Client: My target is a bacterial alpha/beta hydrolase: MNKVNSNHSVYVLVHGAWHGGWCWKKVKALLEPKGHMVYTPTLTGLGERSHLLTPKIDLSTHIEDIVSMLEYEDLYNVILVGHSYAGMVISGVAEKVANRISRLVYLDAFLPEDKKSIVDYLVIPSLNTIVSSKGDGWRIPFLGTLEDLGVRDRKDIDWVKVRVGDQPYKTFTETIDLTQRGSNIPGTFIQLSRFPWFVDAGERAKRMGFNYYQMLSGGHNAMISAPNETALSILQIP

My starting nanobody is: EVQLVESGGGLVQAGGSLRLSCVASGIIVREYQLAWYRQPPGNERDWVATIKGDNTYYADSVKGRFTVSRDNAKNTLYLQMNSLEPEDTATYYCWDFGEFIWGQGTLVTVSS

Predicted complex (target, then binder):
Amino acid sequence: MNKVNSNHSVYVLVHGAWHGGWCWKKVKALLEPKGHMVYTPTLTGLGERSHLLTPKIDLSTHIEDIVSMLEYEDLYNVILVGHSYAGMVISGVAEKVANRISRLVYLDAFLPEDKKSIVDYLVIPSLNTIVSSKGDGWRIPFLGTLEDLGVRDRKDIDWVKVRVGDQPYKTFTETIDLTQRGSNIPGTFIQLSRFPWFVDAGERAKRMGFNYYQMLSGGHNAMISAPNETALSILQIP
Amino acid sequence: EVQLVESGGGLVQAGGSLRLSCVASGIIVREYQLAWYRQPPGNERDWVATIKGDNTYYADSVKGRFTVSRDNAKNTLYLQMNSLEPEDTATYYCWDFGEFIWGQGTLVTVSS
Repeated sequence: MNKVNSNHSVYVLVHGAWHGGWCWKKVKALLEPKGHMVYTPTLTGLGERSHLLTPKIDLSTHIEDIVSMLEYEDLYNVILVGHSYAGMVISGVAEKVANRISRLVYLDAFLPEDKKSIVDYLVIPSLNTIVSSKGDGWRIPFLGTLEDLGVRDRKDIDWVKVRVGDQPYKTFTETIDLTQRGSNIPGTFIQLSRFPWFVDAGERAKRMGFNYYQMLSGGHNAMISAPNETALSILQIP
Repeated sequence: EVQLVESGGGLVQAGGSLRLSCVASGIIVREYQLAWYRQPPGNERDWVATIKGDNTYYADSVKGRFTVSRDNAKNTLYLQMNSLEPEDTATYYCWDFGEFIWGQGTLVTVSS
């Protein structure tokens, strides 16, 4: 037996589109008392970093946010968790600094192929119209409802509603360059079966030999709506 | 204005078949990403099937029994349900998950 089953792991939990590190608050509170180091960075232009929101922010910006954090914090053996949009981010991070990452975890997230962007996987026919009419040509306002994402408790809805922000359009349109540098990192895909955005990613993860789990409660935003089950799923990663 | 209207629900005996339709207006079904969901009585909505371009995906509970297809000329999405079981009893919804547009639902009751 070795430390891999121990109480002391390093987790980096990367939030999805429109959110911020704040979305992990309940999960972080469940993991840290078990002796884990838990980082919940906020990507440039989102959450408490919304004052940095500019038209130049793209996927490469967010990848560098996490790469720089791993480097400046001197982190190794990281369990890197990406929710939703952040599947793009953690894949790009693994391409650049594979030697720092022990596990990749896709929590209901994009699992990108080389030279693809989010808009290659998620077709939103009104996207350009929404961005031009409501986003000044470069921001994507929050799409859909929190209830569609599984957040139904009124206190959670009120808490999330005031914290979501606009997503930089270029984070959805920039393609990712992958050369398989991160392909030796063990992957886990956690499918949230009530949200179909990522069923194709989940099927691809199975074909790639990822560990695959389904969470049957909590919906897409399970780190908010079902934090205990989400924390347990993260803790069970081999 | 985007609208999705489901039809074809009803009462069917276990082992039977039923075909649901989702007629779209204001979108082109060929170009859109659409899903079938169902809400069993007293439960939350569960994903059933997705059509995304030429690819189809199914929940494990319906794989092999249900088939999603589309008719581009009629701008209609179909769900063919075979070998129905009482646990398939639910209100079935069509969802445009790119635009976050739901249909009104159609009730399917499978009697034992």

Where do they meet?

Consultant: Mainly along target stretches Y121 to S126 and S193 to E203, with L143, G144, D148 and R152 alongside. Numbering is sequential along each chain, not an antibody scheme, so every residue above 112 is the target's. The structures, and whether a mutation strengthens, weakens or preserves binding, are computed rather than measured.

Client: Explain briefly how Q33->L with F100->R changes binding.

Consultant: It sharply erodes predicted binding. In CDR1, Q33 hydrogen-bonds to the target backbone at Y121 and V123, while F100 in CDR3 nestles against L143, G144, F195 and W197. Losing those bonds or putting charge into a greasy patch could each hurt, but the variant has no reliable pose to inspect.

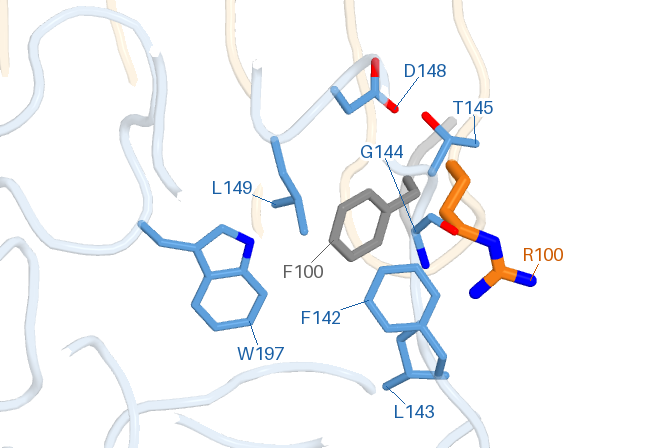
F100->R, with the old side chain gray, the new orange, and target residues including L143, G144 and W197 blue. In every panel, a dashed line is a polar contact in that particular model; some don't hold up in repeat predictions, and the text doesn't count them.

Client: Would Y32->W hurt the binder's grip?

Consultant: No, it should improve it, and this variant becomes the template, our running best. The CDR1 tyrosine rests on target P125, whereas tryptophan finds no lasting partner, and binder Y37 loses contact with P196. These contacts don't explain the gain.

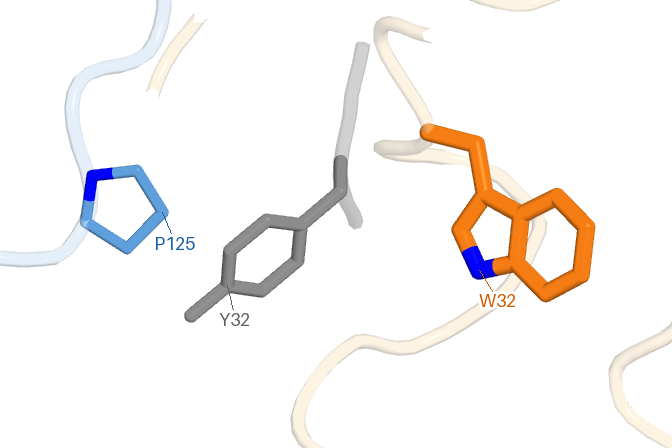
Y32->W beside target P125.

Client: Give me a call on A35->D with G98->R: keep, cut, or indifferent?

Consultant: Cut; predicted binding is far worse, with no dependable placement on the target. A35 in CDR1 sits against P196, and G98 in CDR3 grazes V123, I124 and P125. Larger, charged side chains probably suit these nonpolar surroundings poorly, though either mutation could be responsible.

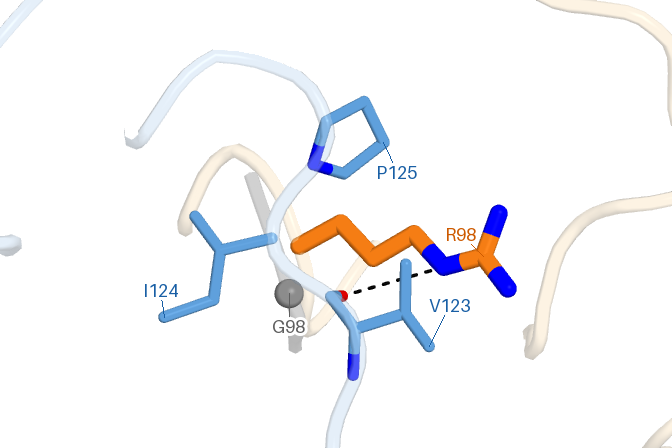
G98->R near target V123, I124 and P125.

Client: How does K52->T with F97->W change binding?

Consultant: It erodes modelled binding. In CDR2, K52 forms a salt bridge with D200 and hydrogen bonds to the Y121 and W197 backbones; threonine makes none of these. Tryptophan retains the contacts of F97 in CDR3, so losing lysine is the likelier cause, although binder D46 also loses its salt bridge to R194.

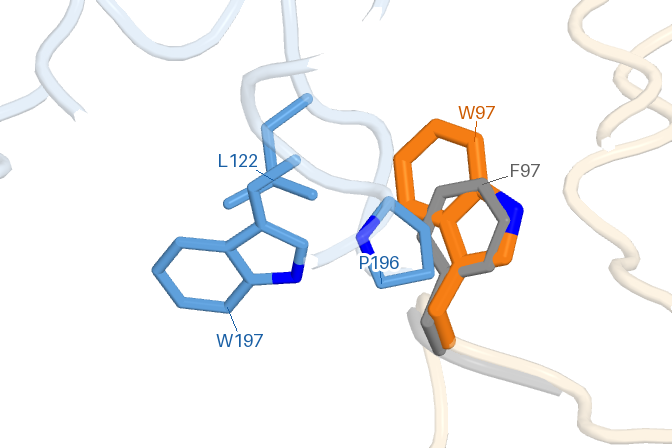
F97->W with target L122, P196 and W197.

Client: Would T50->Y with Y57->F hurt the grip?

Consultant: Yes, it is expected to weaken binding. Both CDR2 positions keep their neighbours: P196 and V199 for 50, and V199, D200 and E203 for 57. However, K52 loses its bond to W197 and its packing against D200, perhaps disturbed by the bulkier Y50.

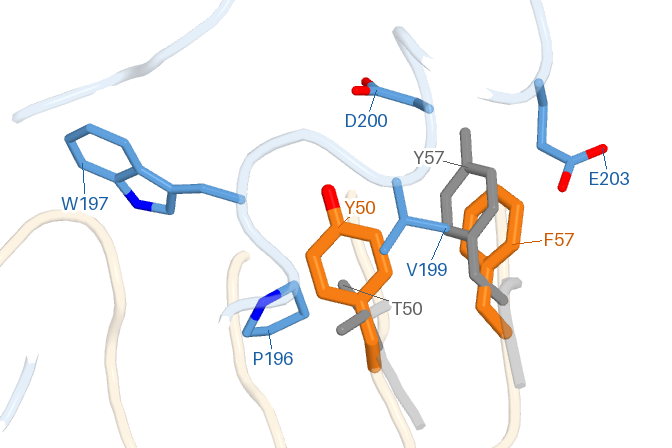
T50->Y and Y57->F near target P196, V199, D200 and E203.

Client: Your call on Q33->K with E99->Y?

Consultant: Cut; computed binding worsens greatly, and no convincing pose emerges. In the template, Q33 bonds to the V123 backbone, and E99 in CDR3 to both the backbone and side chain of S126. Both mutations may disrupt polar attachments to this stretch.

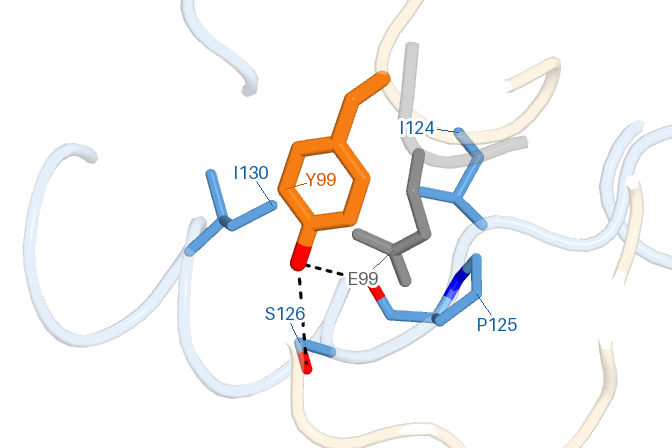
E99->Y near target I124, P125 and S126.

Client: What does T50->V with F97->I do to binding?

Consultant: It boosts predicted binding, and both join the template. Valine keeps threonine's contacts with P196 and V199 but swaps a hydroxyl for a methyl, plausibly suiting that nonpolar surface. Isoleucine gives up L122 while retaining P196, W197 and the backbone bond to W197. In the framework, Y37 regains P196 and contacts around R194 rearrange. Neither mutation can take sole credit.

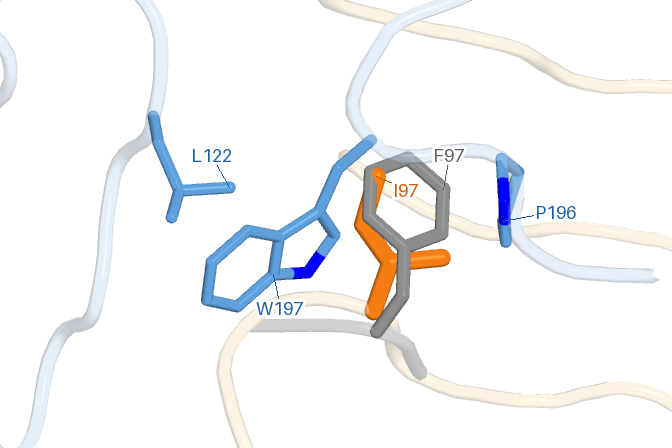
F97->I with target L122, P196 and W197.

Client: Would Q33->L alone hurt the grip?

Consultant: Yes, it should weaken binding severely. Glutamine lies against L122 and V123 and bonds to the V123 backbone. Leucine's side chain cannot hydrogen-bond and leans on W197 instead, while K52 loses its bond there.

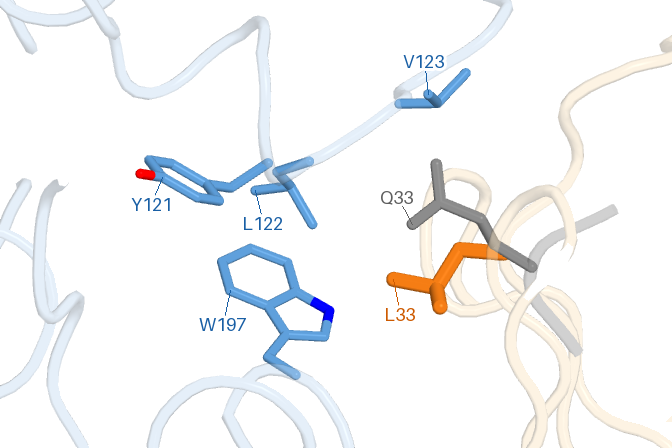
Q33->L among target Y121, L122, V123 and W197.

Client: And Q33->I: keep, cut, or indifferent?

Consultant: Cut; predicted binding worsens. Isoleucine also leaves L122 and V123, settling against P196 and W197. Binder W32 and I97 pick up contacts with P125, but these apparently cannot make up for the hydrogen bonds lost at 33 and 52.

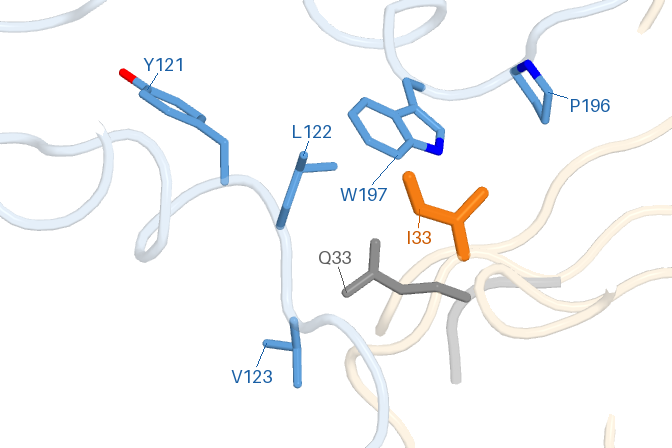
Q33->I among target L122, V123, P196 and W197.

Client: Explain how I28->D with W32->N changes binding.

Consultant: It boosts modelled binding, so both CDR1 mutations enter the template. Asparagine restores the P125 contact that tryptophan lacks, although K52 loses its bond to Y121. Position 28 has no persistent target contact either way. Aspartate may suit solvent better there, but the two contributions can't be separated.

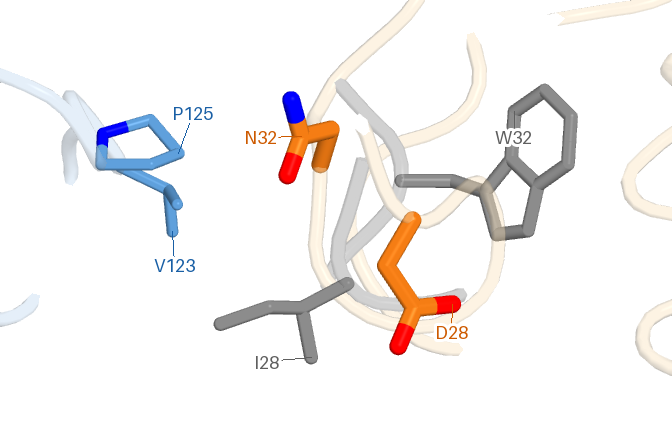
I28->D and W32->N with target V123 and P125.

Client: Would Q33->Y hurt the grip?

Consultant: Yes, predicted binding falls steeply. Tyrosine trades glutamine's hydrogen bonds to the Y121 and V123 backbones for bonds at P196 and W197. That suggests polarity isn't enough, and that it matters which loop this position holds.

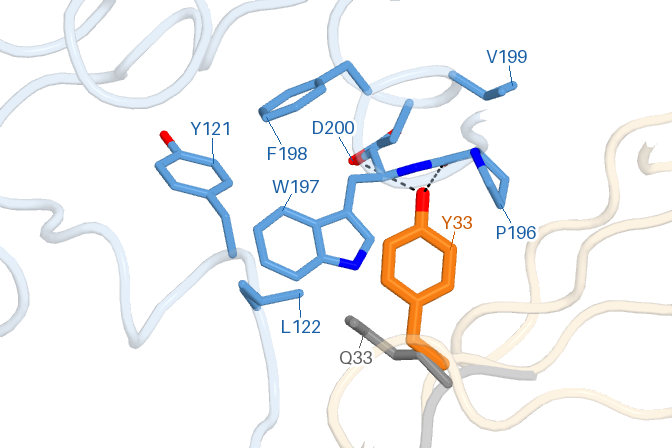
Q33->Y among target Y121, L122, P196 and W197.

Client: Give me a call on Y57->H with E99->F.

Consultant: Cut; computed binding is much worse. Histidine keeps tyrosine's neighbours and adds a hydrogen bond to D200. Phenylalanine still touches S126 but loses P125 and both of glutamate's hydrogen bonds, making it the likelier culprit.

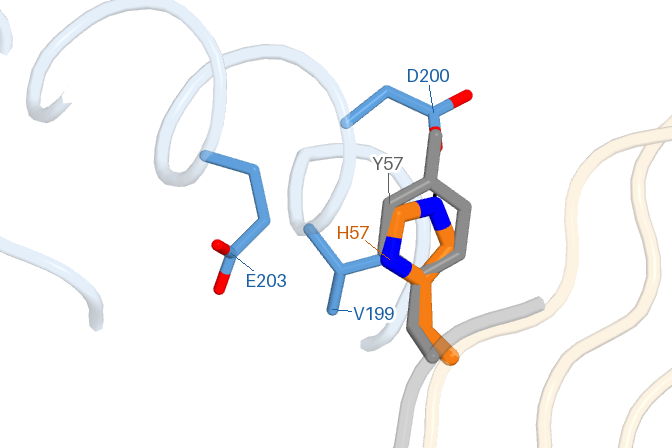
Y57->H beside target V199, D200 and E203.

Client: How does N32->V change binding?

Consultant: It leaves predicted binding about as is, and the template keeps N32. Valine only brushes V123 and P125, so asparagine's closer contact with P125 seems to matter little.

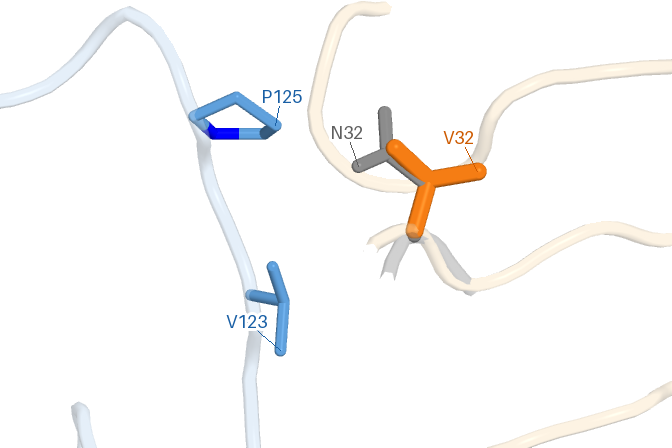
N32->V near target V123 and P125.

Client: Would I97->F with E99->Y hurt the grip?

Consultant: Yes, it should weaken binding. Phenylalanine preserves isoleucine's contacts with P196 and W197, but tyrosine loses glutamate's hydrogen bonds to S126. That again points to E99, though no variant changes it alone.

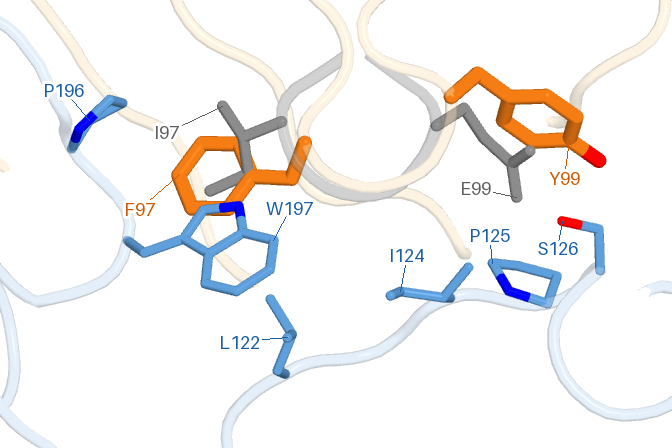
I97->F and E99->Y with target P125, S126, P196 and W197.

Client: Keep, cut, or indifferent on G98->P?

Consultant: Cut; modelled binding worsens. Proline presses on V123 and I124, which glycine only skims, but Q33 loses L122, V50 loses P196 and E99 loses P125. Its rigid ring may reshape CDR3 and shift the binder.

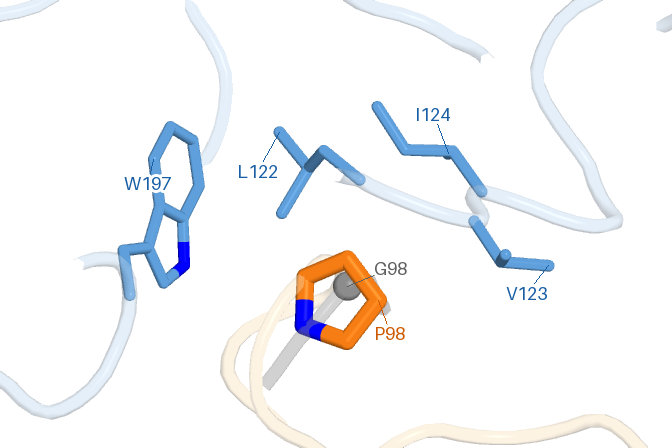
G98->P near target V123, I124 and W197.

Client: What does G98->W do to binding?

Consultant: It erodes predicted binding badly. Tryptophan makes fuller contact than glycine, reaching L122, I124 and W197, yet binder W95 comes off F195 and P196, and V50 off V199. The added bulk probably props the interface apart.

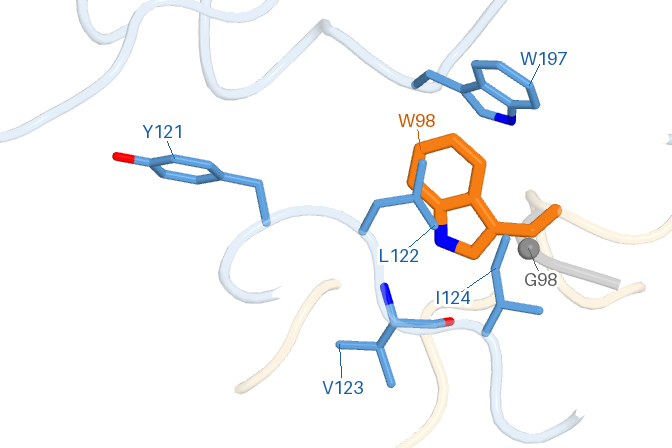
G98->W near target L122, I124 and W197.

Client: Which design is best overall?

Consultant: The template carrying I28->D, Y32->N, T50->V and F97->I. It is predicted to bind far better than the start, with a confidently modelled interface: EVQLVESGGGLVQAGGSLRLSCVASGIDVRENQLAWYRQPPGNERDWVAVIKGDNTYYADSVKGRFTVSRDNAKNTLYLQMNSLEPEDTATYYCWDIGEFIWGQGTLVTVSS

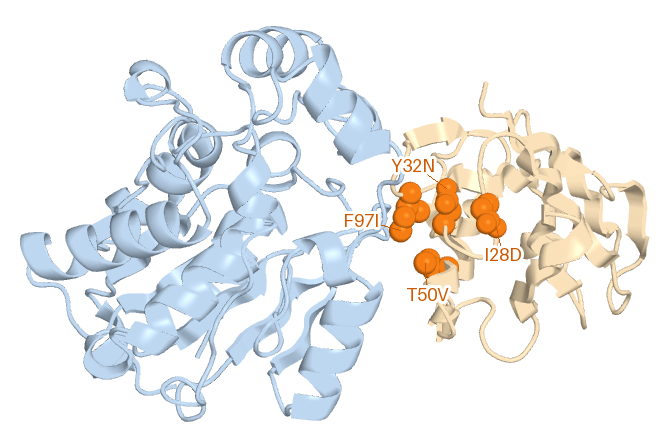
The final complex, target pale blue and binder pale orange, with side chains that differ from the start as orange spheres.

Client: So what does this target want from a binder?

Consultant: The predictions favor a nonpolar centre with precise polar attachments around it. Binder W47, V50, W95, I97 and F100 cover target F195, P196, W197 and V199, with compact, branched side chains preferred as a pair at 50 and 97.

The clearest preference is glutamine at 33, bonding to the Y121 and V123 backbones. Paired mutations also suggest keeping lysine at 52 for D200 and glutamate at 99 for S126. Framework Y37, E44 and D46 engage R194, though their importance is untested. Position 32 tolerates variety, while 98 does best as glycine.

Avoid hydrophobic or aromatic replacements at 33 and probably 99, bulk or rigidity at 98, and, more tentatively, new charges facing the nonpolar centre.